User: The target is a bacterial nucleoside 2-deoxyribosyltransferase: MSVVNETGTKKLFLAGPFKSLVDAKTGCMQENEQRKLVQLISFFEARNYDVHNAHKREGWGKDFMTPDQCTAIDFEEIRACDQFVAFPGCPASPGTHIEIGWASAFGKPIVLLLEEGKEYAFLIRGLGQVANVTYIYYREEQDYLSELERMFAIP
The starting binder is a nanobody: QVQLVESGGRLVQTGGSLRLSCAASGDISRIVSTGWFRQAPGKEREFVAAIDLKGGSTYYADSVAGRFTISRDNAKNTVALQMNSLKPEDTAIYYCAANVRISSSRYKTYWGQGTQVTVSS

Backbone model:
């Protein structure tokens, strides 16, 4: 079931590896990883999506949120989204994997962005058997941008 | 908008105790969590403790766990940090922070001005 706001905008949840001010072991977000997320946020906003992204929500590491707060918000935003898009991460992002599990259980259309030639968890590789998953393998950013352009036309 | 004012920072001896307080004012009904961070000279600001206001769950950095306790006084809209068994390594400017829900999908962290804690040998 799609949720459409007052402007007809569809909701999208964009997930990926995340570092938090509350988790002292995660440190600051890498510049390259931030750039990829910023590009995707802009990409989907240009296609009339309302993009929810925890990294942007937390000011790219400048704001804080507690585990209880993040969990509750992410669960509800994923439950309400029309499209879920994620980098599961290599090495694997445990938080993103939980979020992918929620999206799959809610029956959301899922796009997974996977580095070509890298190994991913068994349940990531097999998720398409039980969930609505599109796998995009990439070597360079243009690889997944080209596929996303085909899937998500500018209105 | 939310304003945060810290108080209670001072000089204390190693092994001593100190209680910091953070008073919130403004649009406080939208605060969803509060926390304490600290910054020692020449170091990055680091997490100390946080409390989620809905469930009351508390979180602590490993370096302070068992020594510091965060608590909330709902009647006064204040959050306190009780610091026991203080060490010279706890010397820092302590900042209160509050995370506020701006809209259905947007949150913002407000920071206090800081209060100096100095732990002497």
């Amino acid at each position: 079931m799609s949720v459409v706001n007052e402007t007809g905008t569809k909701k999208l949840f964009l997930a990926g590896p995340f570092k938090s001010l509350v988790d002292a072991k995660t440190g600051c977000m890498q510049e390259n990883e931030q750039r990829k997320l910023v590009q995707l946020i802009s990409f989907f906003e240009a296609r009339n999506y309302d993009v929810h992204n925890a990294h942007k929500r937390e000011g790219w590491g400048k704001d804080f949120m507690t585990p209880d707060q993040c969990t509750a918000i992410d669960f509800e935003e994923i439950r309400a989204c029309d499209q879920f898009v994620a980098f599961p991460g290599c090495p694997a992002s445990p938080g993103t994997h939980i979020e992918i599990g929620w999206a799959s259980a809610f029956g959301k259309p899922i796009v997974l962005l996977l580095e070509e030639g890298k190994e991913y968890a068994f349940l990531i590789r097999g998720l398409g058997q039980v969930a609505n998953v599109t796998y995009i393998y990439y070597r360079e950013e243009q690889d997944y941008l080209s596929e996303l352009e085909r899937m998500f036309a500018i209105p | 908008q939310v304003q945060l004012v810290e108080s209670g920072g001072r000089l204390v001896q190693t092994g001593g105790s100190l209680r910091l307080s953070c008073a919130a004012s403004g649009d406080i009904s939208r605060i969803v969590s509060t926390g304490w961070f600290r910054q020692a000279p020449g170091k990055e600001r680091e997490f100390v403790a946080a409390i989620d206001l809905k469930g009351g769950s508390t979180y602590y950095a490993d370096s302070v766990a068992g020594r510091f306790t965060i608590s909330r006084d709902n009647a006064k809209n204040t959050v306190a940090l009780q610091m026991n068994s203080l060490k010279p390594e706890d010397t820092a400017i302590y900042y209160c922070a509050a995370n506020v829900r701006i809209s259905s999908s947007r949150y913002k962290t407000y920071w206090g001005q800081g209060t100096q804690v100095t732990v002497s040998s």
How does it sit on the target?

Expert: Every structure and outcome here is a computed prediction, untested by experiment. Numbering runs sequentially along each chain, without an antibody scheme.

In the binder's CDR1 loop, V32 and S33 meet target Q69. In CDR2, D52, S57 and Y59 gather around target D68. In CDR3, A97, N99 and T109 surround target F64, while Y107 lies against target R57, M65 and I73. Framework F37 covers target L21 and F64, and F47 covers target L21 and V22.

User: True or false: a candidate with Y59->E is predicted to outperform the starting design.

Expert: False, it is predicted to underperform, so the start remains the incumbent. Y59 rests on target T66 and P67 and hydrogen-bonds to both the backbone and side chain of target D68. The candidate cannot be placed reliably, but glutamate presumably gives up the ring's packing and brings negative charge beside an aspartate.

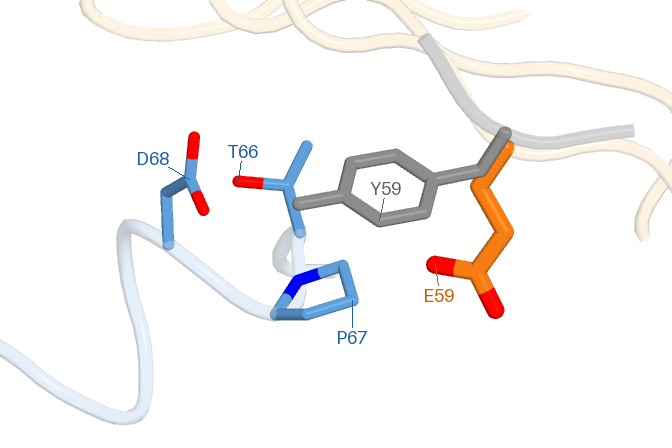
Y59->E, with the old side chain gray, the new one orange, and target T66, P67 and D68 blue. Throughout, dashed lines are the polar contacts of just the one model drawn; a bond that most other predictions lack is treated as absent in the text.

User: Is D52->N expected to increase affinity?

Expert: Yes, an increase is expected, and this candidate becomes the incumbent. D52 hydrogen-bonds to target T66 and the Q69 backbone, but sits against the like charge of target D68. N52 trades those bonds for one to D68 and touches T66, while binder Y59 gains packing against D68. A neutral amide of similar size probably turns repulsion into pairing.

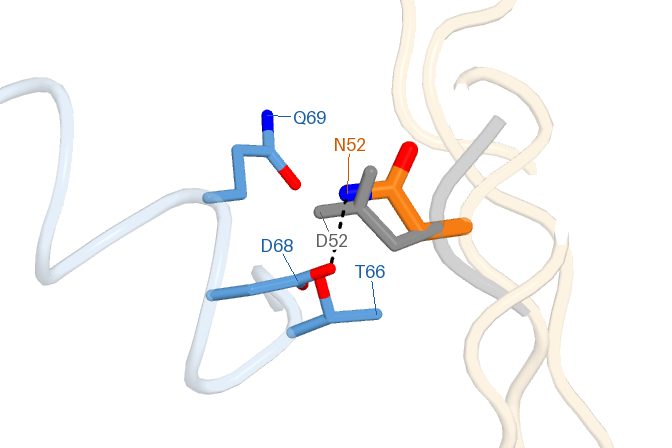
D52->N beside target T66, D68 and Q69.

User: Quick question: do G35->D and Y107->N together improve predicted binding?

Expert: No, predicted binding is far worse, and neither swap is kept. G35 in CDR1 only grazes target F64, while Y107 spans target R57, M65 and I73. No dependable pose emerges. A charge near the phenylalanine or the loss of tyrosine's broad surface could be responsible, and this pair cannot separate them.

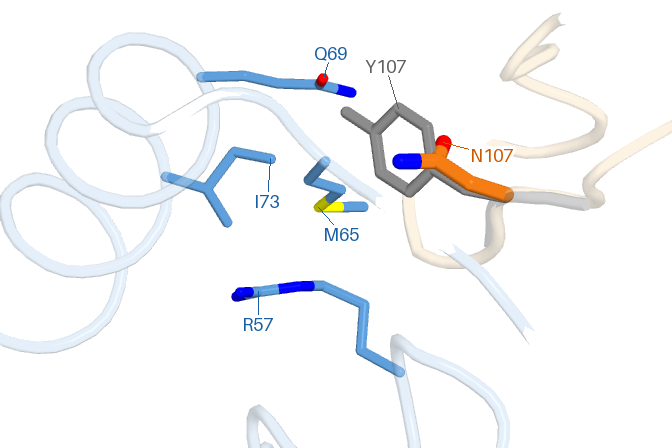
Y107->N laid onto the earlier pose, with target R57, M65, Q69 and I73.

User: If we make V32->I, do we lose affinity?

Expert: No, modelled affinity is kept, though a tie leaves the incumbent in place. Both side chains lean on target Q69, and the extra carbon finds no new partner.

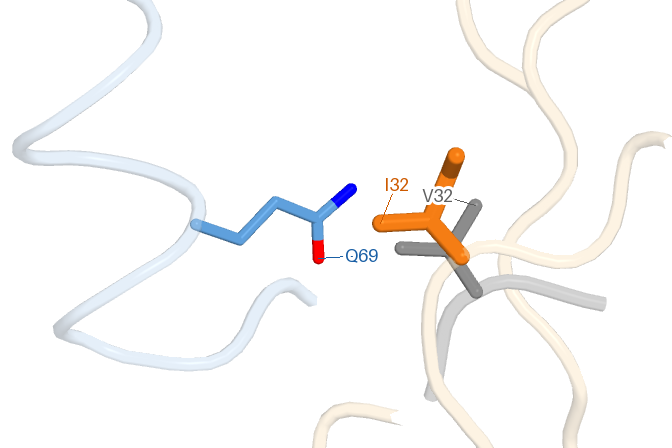
V32->I beside target Q69.

User: I wonder whether Y107->K makes this a weaker binder.

Expert: Yes, a far weaker one is predicted, so Y107 stays. The candidate's placement is uncertain. A flexible lysine probably cannot replace the ring against target M65 and I73, and target R57 may repel it.

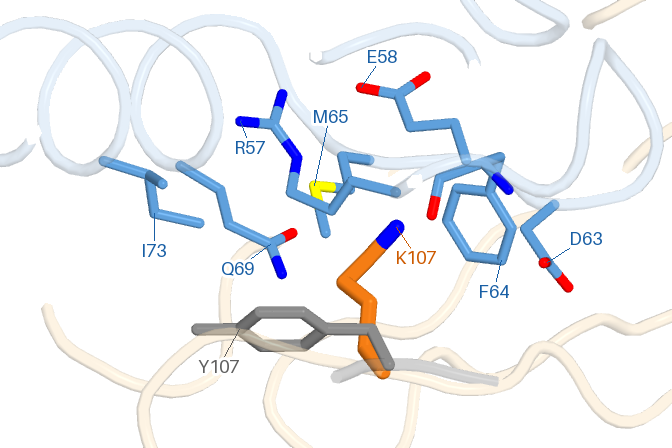
Y107->K laid onto the earlier pose, with target residues including R57, M65 and I73.

User: Would dropping S57->G from the panel mean missing a better binder?

Expert: No, it is predicted to bind about the same, and S57 stays. Serine hydrogen-bonds to target D68, which glycine hardly reaches. That bond seems dispensable, perhaps because binder N52 and Y59 already engage the aspartate.

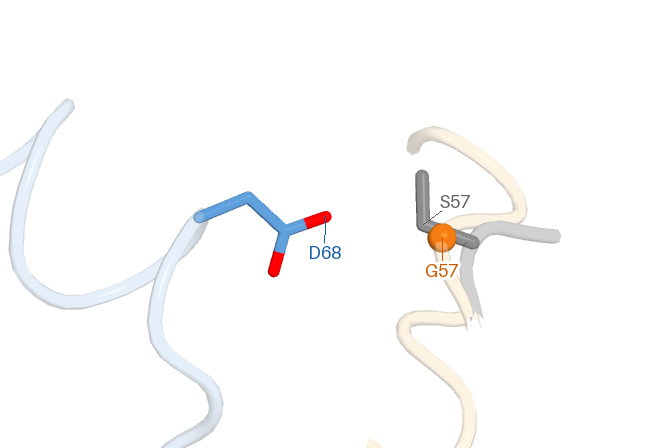
S57->G beside target D68.

User: True or false: A50->S would outperform the incumbent.

Expert: False, it is predicted to underperform and is set aside. A50 in CDR2 just brushes target T66, and the serine candidate has no trustworthy pose, so the contacts leave this loss unexplained.

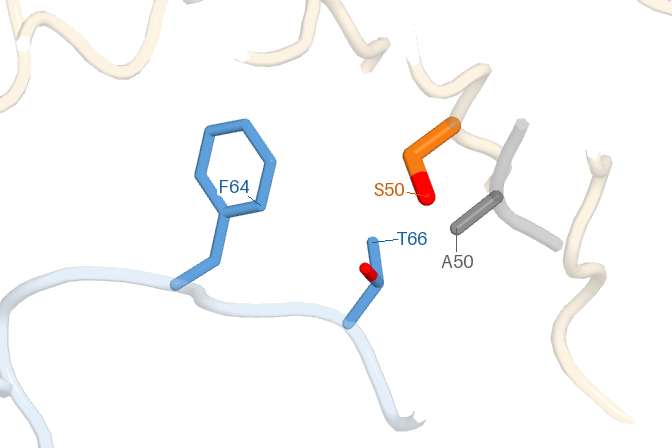
A50->S beside target F64 and T66.

User: Is A97->K expected to increase affinity?

Expert: No, a large decrease is expected, so A97 stays. Alanine fits against target F64. The candidate has no reliable placement, but a long, charged side chain probably suits neither the space nor the hydrophobic ring.

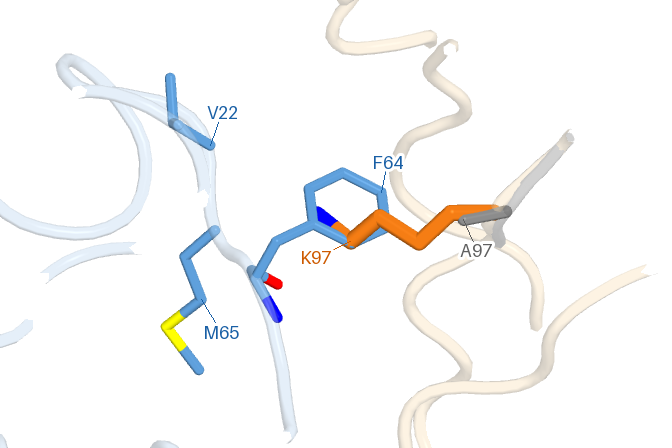
A97->K laid onto the earlier pose, with target V22, F64 and M65.

User: Do G55->T and T109->S together make it bind better?

Expert: Yes, predicted binding goes up, and both join the incumbent. G55 in CDR2 has no consistent contact, whereas T55 hydrogen-bonds to target D68. S109 keeps threonine's backbone-mediated bonds with target D63 and F64, but loses a second bond to D63 and the packing on F64. The new bond to D68 is a plausible cause, though neither swap is tested alone.

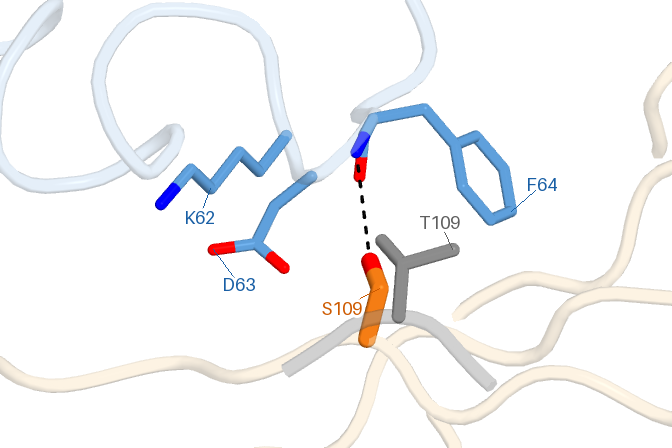
T109->S beside target K62, D63 and F64.

User: If we make T34->M, do we lose affinity?

Expert: No, computed affinity holds level, and the incumbent stands. Either side chain at this CDR1 position only skims target F64, so the interface changes little.

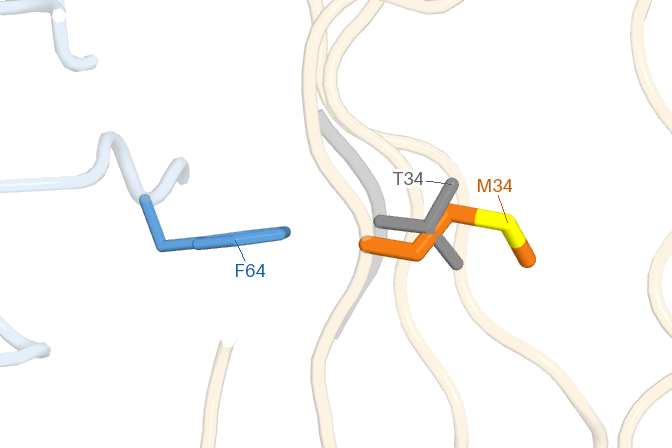
T34->M beside target F64.

User: Might V32->G make this a weaker binder?

Expert: Not weaker; it is predicted to be stronger, and becomes the incumbent. Glycine gives up most of valine's contact with target Q69. Meanwhile, binder S33 gains packing and a hydrogen bond with target T66, and S105 in CDR3 meets target E77. Binder S57, N99 and Y107 lose contacts with target D68, M65 and R57, respectively. Since isoleucine here merely ties, glycine's small size or flexibility may let the loops settle differently.

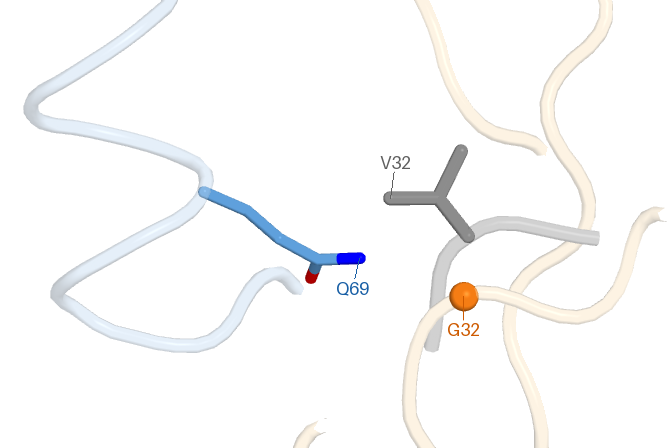
V32->G beside target Q69.

User: I'm tempted to drop the candidate pairing T34->M with S105->T. Would I miss a better binder?

Expert: No, modelled binding is about the same, and neither is kept. Position 34 has no lasting target contact either way. T105 retains serine's contact with target E77 and adds target H52 and I73, without evident benefit.

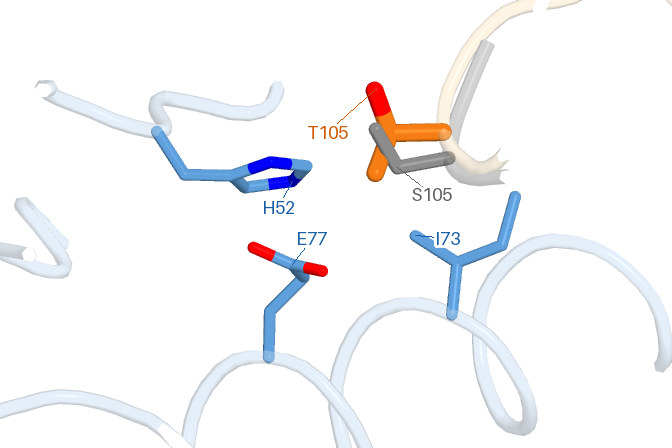
S105->T beside target H52, I73 and E77.

User: True or false: Y107->F with S109->N would outperform the incumbent.

Expert: False, the pair is predicted to underperform and is left out. F107 still covers target M65 and I73 but exchanges target Q69 for R57. N109 touches target D63 and F64 without serine's hydrogen bonds. Binder S33 and S105 lose target T66 and E77, while binder S57 and N99 regain their earlier contacts. The missing bonds may matter, but either swap could be responsible.

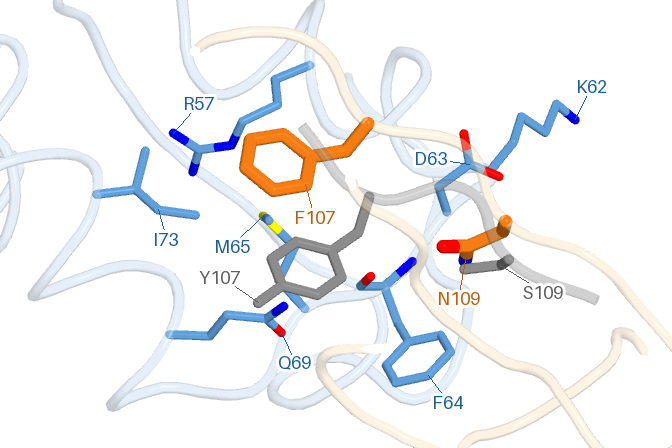
Y107->F and S109->N with target residues including D63, F64, M65 and I73.

User: Are I28->T and S33->A expected to increase affinity?

Expert: No change is expected, so neither is adopted. Position 28 in CDR1 makes no regular target contact before or after. Alanine loses serine's hydrogen bonds to target T66 and Q69, while binder S57 recovers its bond to target D68, possibly compensating.

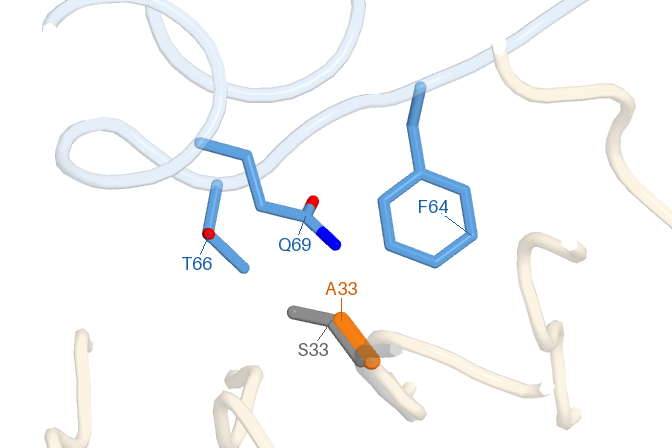
S33->A beside target F64, T66 and Q69.

User: Quick question: do A98->I and N99->Q improve binding?

Expert: No, predicted binding is worse, and the incumbent stays. Position 98 hardly meets target F64 either way. Like asparagine, Q99 lies against F64 and bonds to its backbone and to target Q69. However, binder S33, S105 and Y107 lose packing against target T66, E77 and Q69, respectively. Added bulk from either swap may shift the loops.

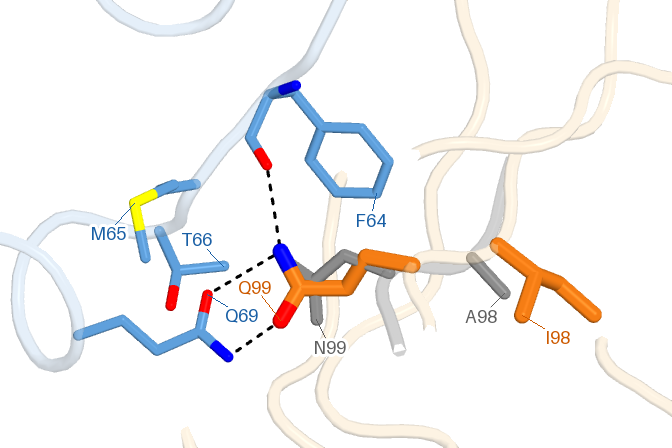
A98->I and N99->Q beside target F64, M65, T66 and Q69.

User: Do we lose affinity with I31->L?

Expert: No, predicted affinity is about level, and I31 stays. Neither side chain at this CDR1 position consistently reaches the target.

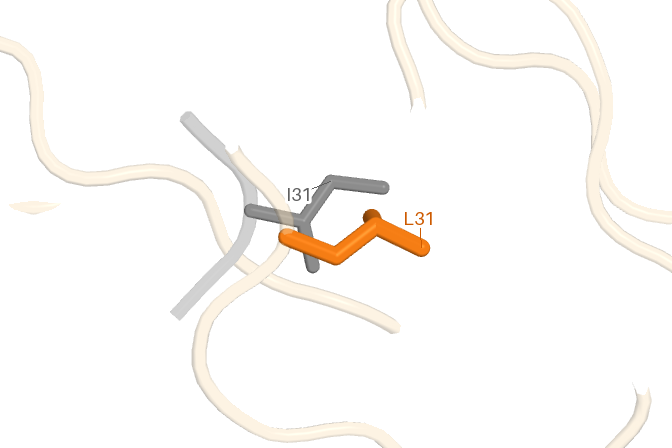
I31->L, with no target residue near enough to draw.

User: Could you tell me whether S105->Y weakens the binder?

Expert: It is modelled as equivalent, so S105 remains. Tyrosine rests on target H52 in place of serine's contact with target E77, apparently an even trade.

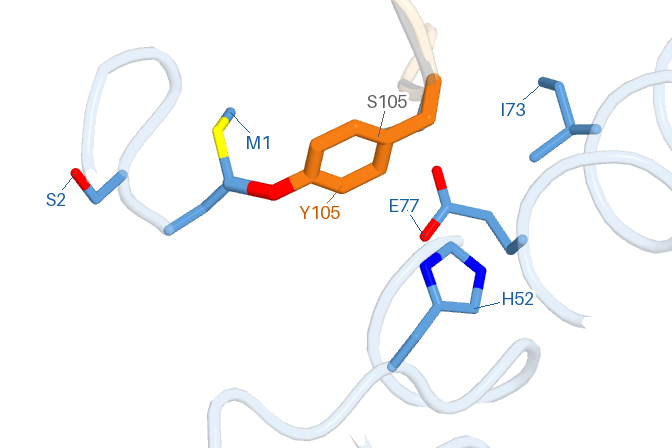
S105->Y with target residues including H52, I73 and E77.

User: Would dropping A97->P mean missing a better binder?

Expert: No, drop it; predicted binding declines. Proline still contacts target F64, and binder S57 regains target D68, but binder S33 loses target T66 and binder Y107 loses target Q69. Like lysine, proline is larger than alanine, and its rigid backbone may also disturb CDR3.

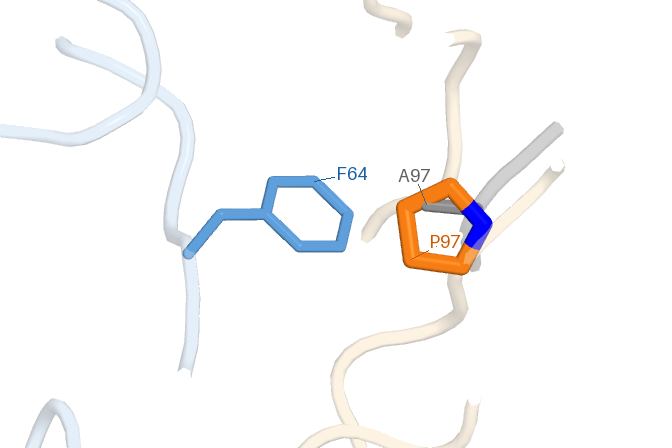
A97->P beside target F64.

User: Which design comes out best, and what does this target want?

Expert: The best carries D52->N, G55->T, T109->S and V32->G: QVQLVESGGRLVQTGGSLRLSCAASGDISRIGSTGWFRQAPGKEREFVAAINLKTGSTYYADSVAGRFTISRDNAKNTVALQMNSLKPEDTAIYYCAANVRISSSRYKSYWGQGTQVTVSS

It is predicted to bind far better than the start, with moderate confidence in its interface.

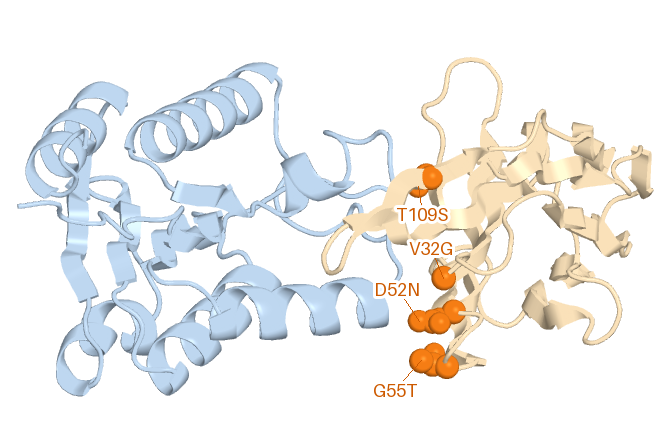
The final complex, target pale blue and binder pale orange, with side chains that differ from the start as orange spheres.

The predictions favor neutral hydrogen-bond donors around target D68, supplied by binder N52, T55 and Y59, and disfavor acidic side chains at 52 and 59. Around target F64, they favor a small A97 and compact polar N99 and S109, which bond to its backbone. Against target M65 and I73, they favor the aromatic Y107. Glycine is preferred at binder position 32, and alanine over serine at 50.

Framework F37, F47 and W111 cover the target's hydrophobic L21, V22 and F64, while binder E44 and D62 form salt bridges with target K19 and K25, though no swap tests these.

The predictions argue against lysine at 97 or 107, proline at 97, and enlarging 98 and 99 together. The swaps tried at 28, 31, 33, 34, 57 and 105 leave predicted binding about level.